Mutating a nanobody against a KaiC-like domain-containing protein

The surface this nanobody covers on its target, a bacterial KaiC-like domain-containing protein, is made mostly of helices and loops, where leucine, valine and tyrosine side chains lie among small polar residues.

Target sequence: MNNINEKLAQMSGGEVIAIDVPADGIMRANVEIIKNLHAQGYVGVYIALSKNYQELAQIFDYAGIDKTKLYIVDGISNVYGSALSKLPNVKYVDSPSAIKTIDGAVKDFLDTIQGDKKFVLLDSATVLLLYNSFEQVVSLCGMLSERAKKDRSVCIIMSLFLGVPNKKMSEGLVAVVDEFVSFS

Starting nanobody: QVQLVESGGGLVQAGGSLRLSCAASGFTVRLAAMHWYRQAPGKEREWVAAIKAGGGNTHYADSVKGRFTISRDNAKNTVYLQMNSLKPEDTAVYYCNVLRLNSLGIVENYWGQGTQVTVSA

Modelled complex:
């Protein structure tokens, strides 16, 4: 966490960062990232693939996260047949395999956010591999990265667990991110 | 508790066929990425085939394309590897592997015990 806190404090816009975290630490890392960026005045779009919105809402409430500063692209509720909350800050896509729809929902929410401090947090690139080829995962990550390159008000943070054996994913992500930060 | 039980291995002559099964419990195979790997004596374990969560797209190592087919039966919670046109170099222990999202939102990786396939020249 020390490296990521240092990177977050130094952000000026347009950064694309991948964060390698032990699988059981990803949600804690994401909560800390959101709190740090909110404290700096960022508003975020959270791509929820590991937990659905109902689960995340409880975690965010417990952690004291201001949900009015988050927009959620929920990519997993429909896969499980979960009840969907009709909230203006939540969009539901059919599954983690709907990568173009996920990217479109992210764009729509980013266009809604006023100001020049925005972030996108992908939770997680590892879940995408359950539903997509490696090439499709890199494609979504590349589309998100291009947004930050074209709009410096946007930073991209991708959480993942590289301990799952996929050398091709780490190699492909190097081409689309500015920095990898590993925790141990 | 997640369990993967492989079966269907055996001795077969070159050019023959075998069908491996991986019976899964403790999770739903439709919601997981399921894989077959193999390990020949003295070699590293290598990936053979995958079937993805949801829509079930399939992927194969170059060495088995056109000869092997991965499939699943969601009702039986079972994954299969149909192996045709077998060669002596296909001789290995074949392992079923799962990559799944658990109820805590954590991606987990589990292996079966393996089943021996021996292809005689």
């Amino acid at each position: 966490m020390n490296n990521i806190n240092e990177k977050l404090a130094q952000m000026s816009g347009g950064e694309v960062i991948a964060i390698d975290v032990p699988a059981d630490g990803i949600m804690r890392a994401n909560v800390e990232i959101i709190k740090n960026l909110h404290a700096q005045g960022y508003v975020g779009v959270y791509i929820a693939l590991s937990k659905n919105y109902q689960e995340l809402a409880q975690i965010f409430d417990y952690a004291g996260i201001d949900k009015t500063k988050l927009y959620i692209v929920d990519g997993i509720s429909n896969v499980y047949g979960s009840a969907l909350s009709k909230l203006p800050n939540v969009k539901y896509v059919d599954s983690p395999s709907a990568i173009k729809t996920i990217d479109g929902a992210v764009k729509d929410f980013l266009d809604t956010i006023q100001g020049d401090k925005k972030f996108v947090l992908l939770d997680s690139a590892t879940v995408l591999l359950l539903y997509n080829s490696f090439e499709q995962v890199v494609s979504l990550c590349g589309m998100l990265s291009e947004r930050a390159k074209k709009d410096r008000s946007v930073c991209i943070i991708m959480s993942l667990f590289l301990g799952v054996p996929n050398k091709k994913m780490s190699e492909g992500l190097v081409a689309v991110v500015d920095e990898f930060v590993s925790f141990s | 508790q997640v369990q993967l039980v492989e079966s269907g291995g055996g001795l077969v002559q070159a050019g023959g066929s075998l069908r491996l099964s991986c019976a899964a419990s403790g999770f739903t195979v439709r919601l997981a990425a399921m894989h077959w790997y193999r390990q020949a004596p003295g070699k590293e374990r290598e990936w053979v085939a995958a079937i993805k969560a949801g829509g079930g797209n399939t992927h194969y190592a170059d060495s088995v394309k056109g000869r092997f087919t991965i499939s699943r039966d969601n009702a039986k919670n079972t994954v299969y590897l149909q192996m045709n046109s077998l060669k002596p170099e296909d001789t290995a222990v074949y392992y079923c592997n799962v990559l799944r999202l658990n109820s805590l939102g954590i991606v987990e990786n589990y292996w079966g015990q393996g089943t021996q396939v021996t292809v005689s020249a």

Every structure and effect described here is computed by modelling, not measured. Residues are numbered sequentially along each chain, not by an antibody scheme. Each mutant is built from and compared with the reference, the best design so far.

1. Binder Leu31 in CDR1 rests on target Tyr80, and Leu99 in CDR3 on target Leu130. Does L31I+L99F retain less affinity than the starting design? Yes, it is predicted to retain far less. No reliable pose emerges, so contacts cannot explain the loss.

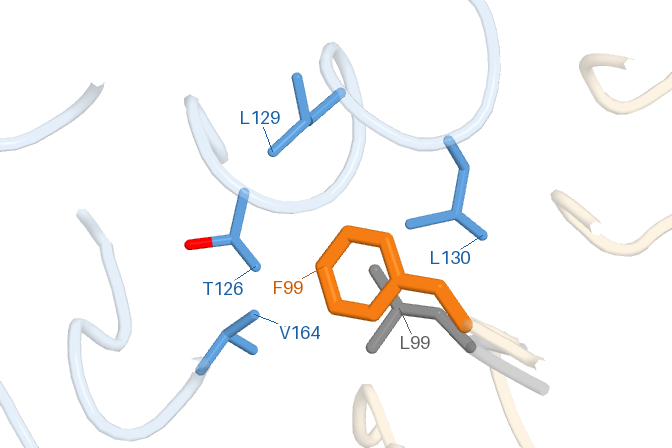
L99F near target Leu129 and Leu130, with the old side chain gray, the new one orange and target residues blue. Throughout, dashed lines are the polar contacts of just the one model drawn; the description keeps to bonds found in a majority of the models.

2. Binder Ala33 in CDR1 touches target Leu130, while Leu101 in CDR3 meets target Ser50 and Ile76. Might A33Y+L101W make a weaker binder? Yes, a much weaker one is predicted. Its placement is uncertain, though two larger rings may simply lack room.

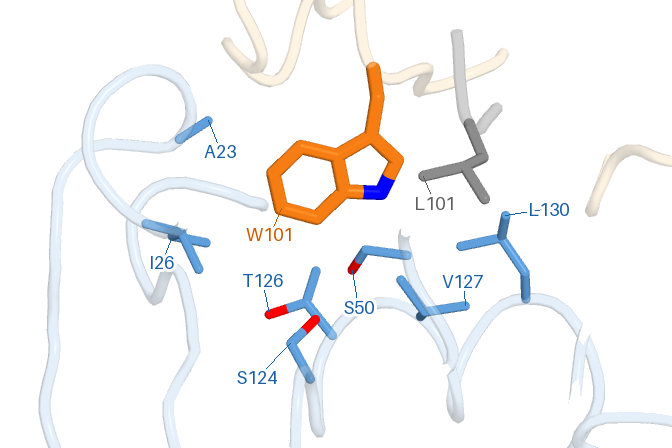
L101W laid onto the earlier design's pose, near target Ser50, Val127 and Leu130.

3. Binder His59 in CDR2 lies against target Ser133, and Leu101 against target Ser50 and Ile76. Is H59L+L101W expected to keep, gain or lose binding? It is expected to lose heavily, again without a dependable pose. The recurring tryptophan is a suspect, but is never tested alone.

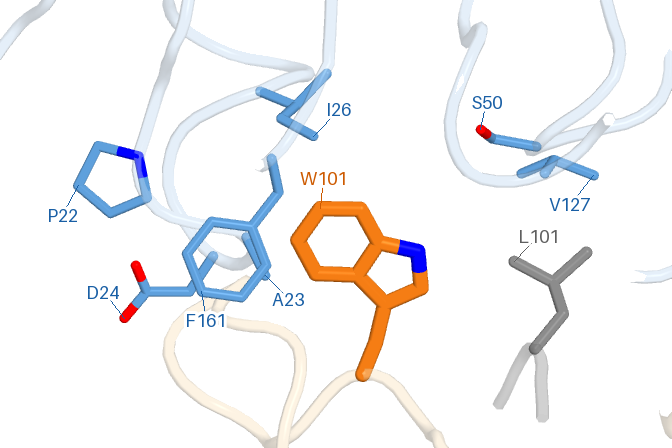
L101W overlaid on the earlier design's pose, near target Ala23, Ser50 and Phe161.

4. In CDR2, Lys52 hydrogen-bonds to the target's Leu129 backbone and touches Leu130, Tyr131 and Asn132. Binder Gly55 has no steady partner, and Asn109 in CDR3 grazes target Pro165. Does K52Y+G55D+N109E retain less affinity? No, it is predicted to hold far more, and becomes the reference. Tyr52 gives up the hydrogen bond but spans target Leu130 through Ser133, Asp55 brushes target Ser97, and Glu109 settles against Pro165. Binder Arg30 also gains a hydrogen bond to the target's Val79 backbone. A broad ring plausibly suits the stretch where the helix meets a loop, although the three mutations cannot be separated.

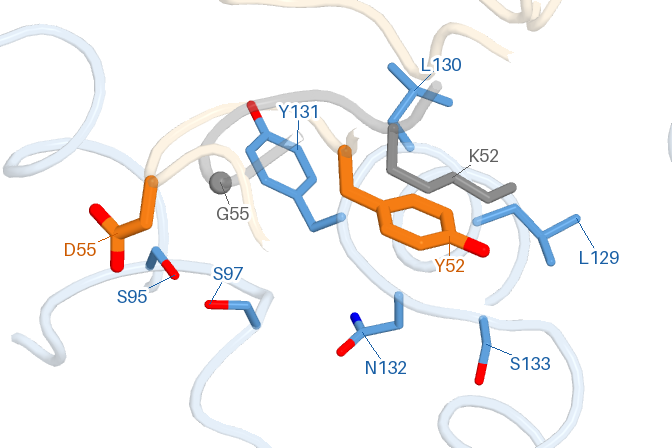
K52Y+G55D beside target Ser97 and Leu129 through Ser133.

5. Binder Tyr52 covers target Leu130 through Ser133; in CDR3, Val107 meets target Thr126 and Leu130, and Glu109 target Pro165. Would Y52F+V107Q+E109S weaken binding? Yes, the predicted weakening is large. Phe52 keeps the ring's contacts, but Gln107 loses Leu130 and Ser109 loses Pro165, suggesting a cost from reduced CDR3 packing.

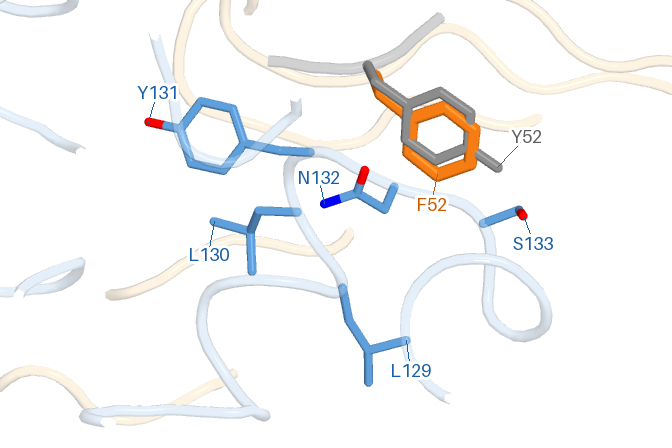
Y52F beside target Leu129 through Ser133.

6. Neither Leu104 nor Gly105 in CDR3 steadily touches the target. Should L104H+G105S keep, gain or lose binding? A gain is predicted, and both mutations are carried forward. His104 only grazes target Lys51, whereas Ser105 nestles against target Ser50 and Lys51 and hydrogen-bonds to the Ser50 backbone. A small polar residue probably helps fasten the two loops together.

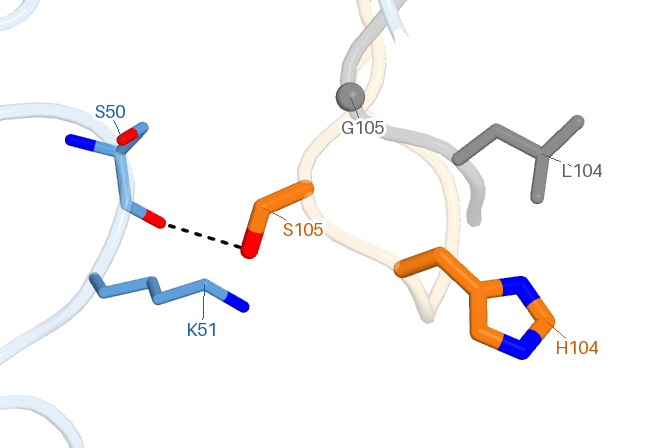
L104H+G105S beside target Ser50 and Lys51.

7. In CDR1, Arg30 bonds to the target's Val79 backbone and Leu31 leans on target Tyr80. Does R30L+L31I hold less affinity than the reference? Yes, far less in the model. Leu30 has no lasting contact, and Ile31 merely skims target Tyr80 and Leu130. Losing both the bond and the packing may loosen CDR1.

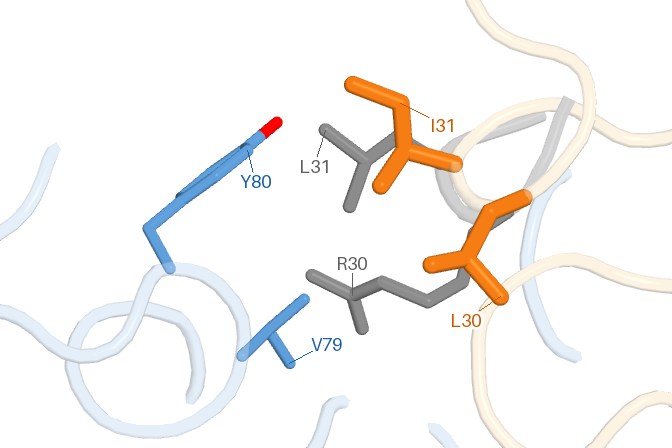
R30L+L31I near target Val79 and Tyr80.

8. Binder Asp55 brushes target Ser97, and Leu101 sits on target Ser50. Might D55R+L101V give a weaker binder? Yes, the computed loss is large. Arg55 forms a salt bridge with target Asp94, but Val101 shifts to target Leu130, and binder Ser105 loses its hold on Ser50 and Lys51. Leucine's shape may help position CDR3.

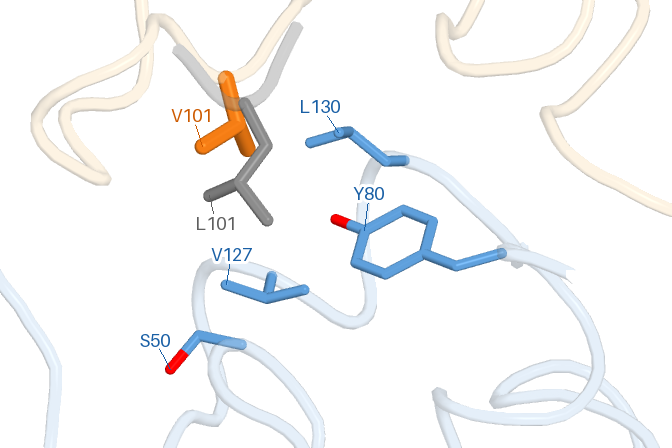
L101V among target Ser50, Tyr80, Val127 and Leu130.

9. Binder Leu31 touches target Tyr80, Arg100 in CDR3 grazes target Leu130, and Ser105 bonds to target Ser50. Is L31A+R100I+S105H expected to keep, gain or lose binding? A steep loss is expected. Ala31 leaves Tyr80, Ile100 still only grazes Leu130, and His105 keeps the packing without the hydrogen bond. Binder Arg30 loses its bond too, and Ile106 leaves target Asp24, so several losses probably add up.

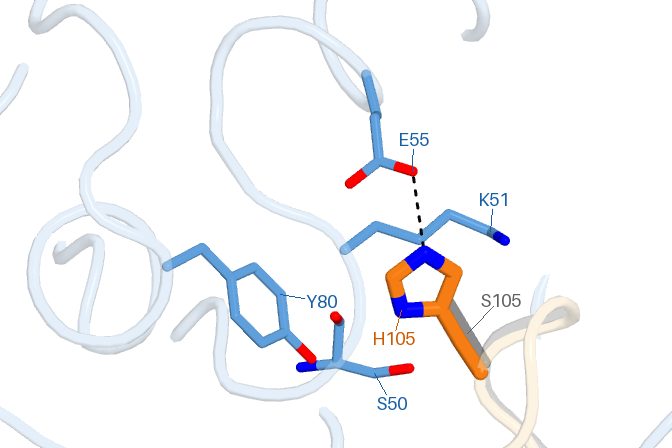
S105H near target Ser50 and Lys51.

10. In CDR2, Gly54 lightly touches target Tyr131, and Asn57 has no stable contact. Does G54D+N57K retain less affinity? No, predicted affinity rises, making this the new reference. Asp54 lies against target Val79 and Tyr131, while Lys57 hydrogen-bonds to the target's Tyr131 backbone, Asn132 and Gln136. Lysine's length likely brings its amino group to acceptors that asparagine cannot reach, though either mutation may contribute.

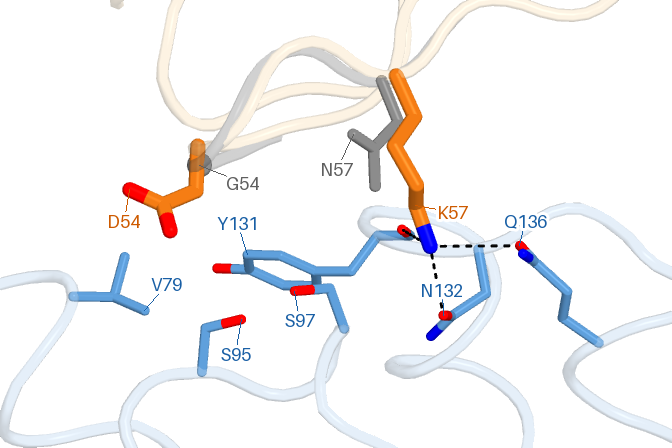
G54D+N57K near target Val79, Tyr131, Asn132 and Gln136.

11. Binder Leu31 meets target Tyr80, and Val107 nests among target Thr126, Val127, Leu130 and Phe161. Would L31I+V107Y make a weaker binder? Yes, much weaker by prediction. Ile31 keeps Tyr80, but Tyr107 loses Val127 and Leu130, and binder Ser105 loses its contacts. The ring may be too large for valine's niche.

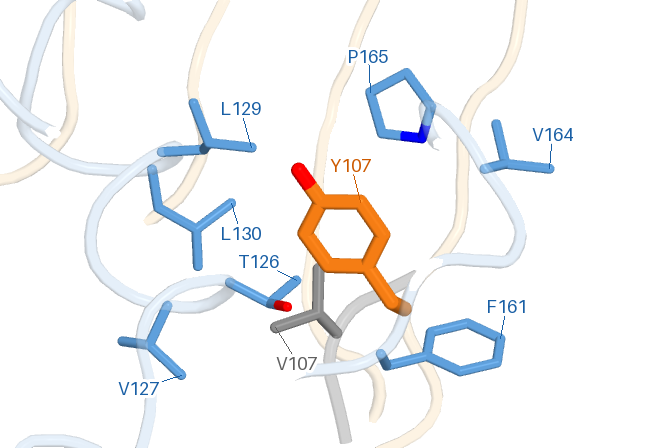
V107Y among target Thr126, Val127, Leu130 and Phe161.

12. Binder Ala53 in CDR2 shares a backbone hydrogen bond with target Leu130 and touches Tyr131; binder Glu109 now meets target Val164. Should A53F+E109V keep, gain or lose binding? It is predicted to lose a great deal. Val109 keeps Val164, and Phe53 keeps the bond while reaching target Val79 and Tyr80. Despite new contacts elsewhere, binder Leu31 and Asp54 lose their packing, suggesting that the ring displaces its neighbors.

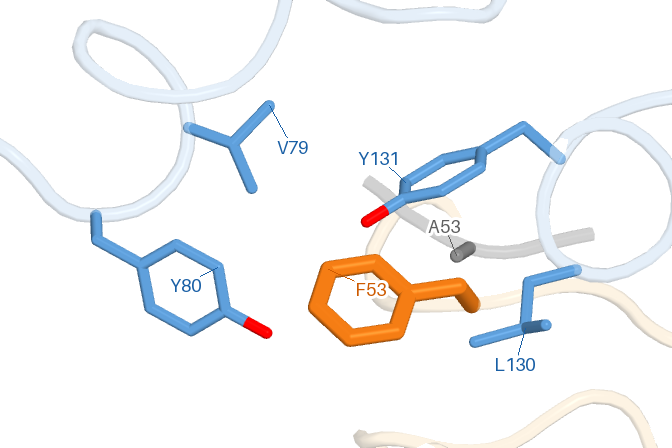
A53F among target Val79, Tyr80, Leu130 and Tyr131.

13. Binder Asp55 skims target Ser97, Leu99 covers target Leu129 and Leu130, and Leu101 meets target Ser50. Does D55H+L99Y+L101Y retain less affinity? Yes, modelled affinity falls sharply. His55 hydrogen-bonds to target Asp94, but Tyr99 scarcely reaches Leu130, Tyr101 moves to target Val127 and Leu130, and binder Ser105 lets go. Added CDR2 bonds apparently cannot offset a disturbed CDR3.

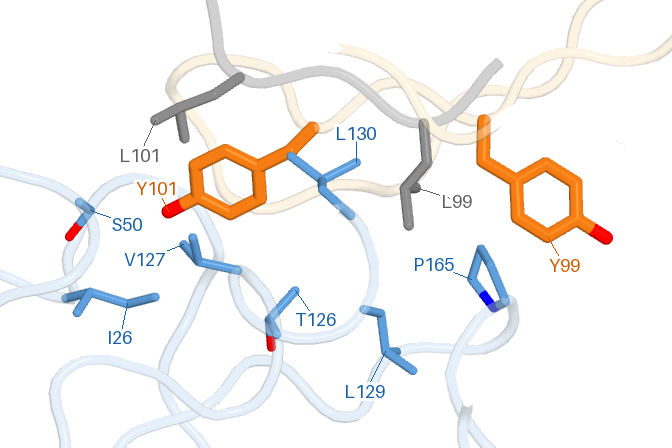
L99Y+L101Y near target Ser50, Val127, Leu129 and Leu130.

14. Binder Tyr52 and Ala53 together line target Leu130 through Ser133. Might Y52F+A53T weaken binding? Yes, the prediction is far weaker. Phe52 keeps the same partners, and Thr53 keeps the backbone bond while adding packing against Leu130. The contacts do not explain this result.

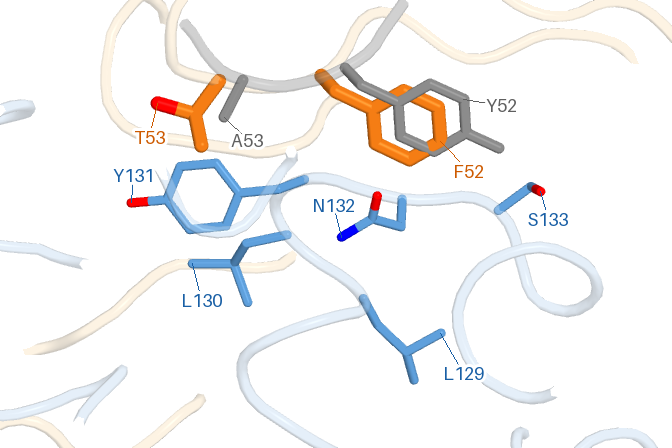
Y52F+A53T beside target Leu129 through Ser133.

15. Binder Tyr52 spans target Leu130 through Ser133, and Asp54 touches target Val79 and Tyr131. Is Y52I+D54E expected to keep, gain or lose binding? A large loss is expected. Ile52 reaches only Tyr131 and Asn132, Glu54 keeps only Val79, and binder Leu31 leaves target Tyr80. Thinner coverage of this patch is a plausible cause.

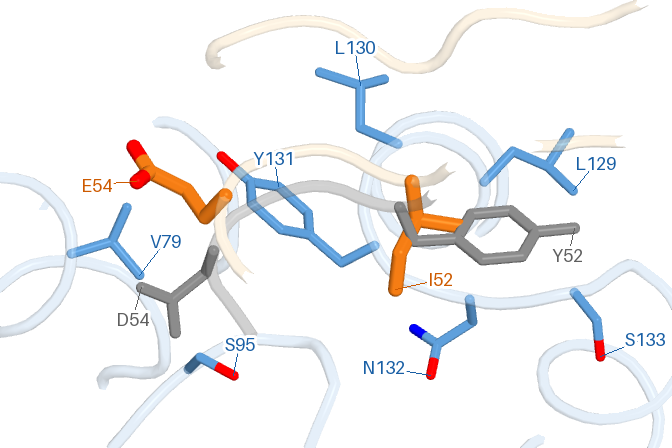
Y52I+D54E near target Val79 and Leu129 through Ser133.

16. Binder Tyr52 covers that same stretch, and Lys57 bonds to target Tyr131, Asn132 and Gln136. Does Y52K+K57N, which restores two starting residues, retain less affinity? Yes, far less is predicted. Lys52 bonds to the target backbone at Leu129 and Asn132 but misses Ser133, and Asn57 finds no steady partner. The new bonds seem a poor substitute for the ring and the Lys57 network.

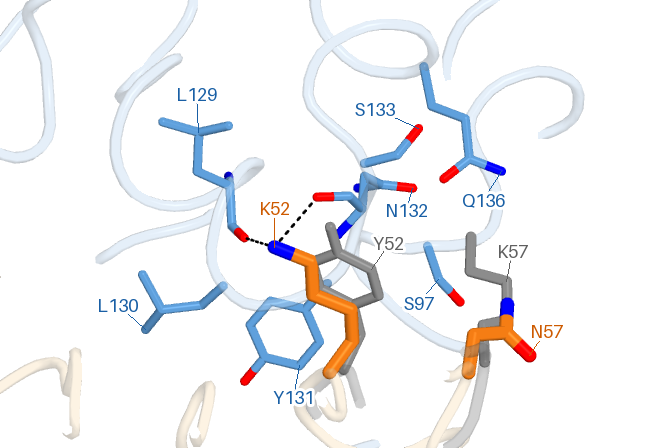
Y52K+K57N near target Leu129 through Ser133 and Gln136.

The best design overall is mutant 10, which carries K52Y+G54D+G55D+N57K+L104H+G105S+N109E. It has a confidently modelled interface and is predicted to bind far better than the start.

Final sequence: QVQLVESGGGLVQAGGSLRLSCAASGFTVRLAAMHWYRQAPGKEREWVAAIYADDGKTHYADSVKGRFTISRDNAKNTVYLQMNSLKPEDTAVYYCNVLRLNSHSIVEEYWGQGTQVTVSA

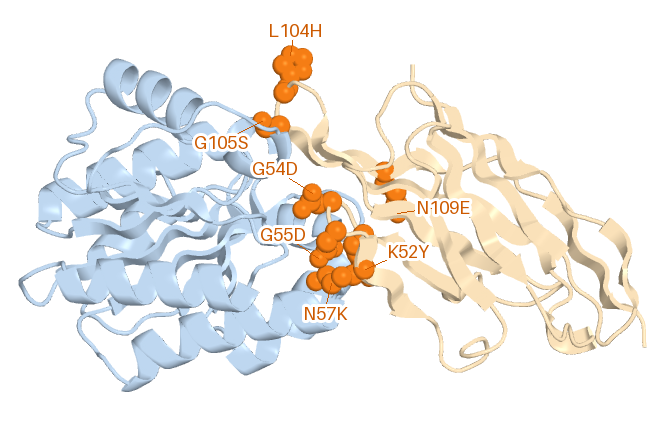
The whole final complex, with the target pale blue, the binder pale orange and side chains that differ from the start as orange spheres.

What does this target want from a binder? The predictions favor close coverage of target Leu130 through Ser133. In CDR2, that means tyrosine at 52, a small alanine at 53 bonding backbone to backbone, a short aspartate at 54 and a long hydrogen-bond donor, lysine, at 57. Around these, they favor aliphatic binder residues of modest size: Leu31 on target Tyr80, Ala33 and Leu99 on target Leu130, Leu101 on target Ser50, and Val107 beside target Val127 and Phe161. A small polar Ser105 ties CDR3 to the target's Ser50 backbone.

The predictions disfavor mutants with aromatic rings at binder positions 33, 53, 99, 101 or 107, replacements for Leu31 or Tyr52, and new contacts gained at the expense of Ser105. Because every mutant combines mutations, these preferences for individual positions remain inferences.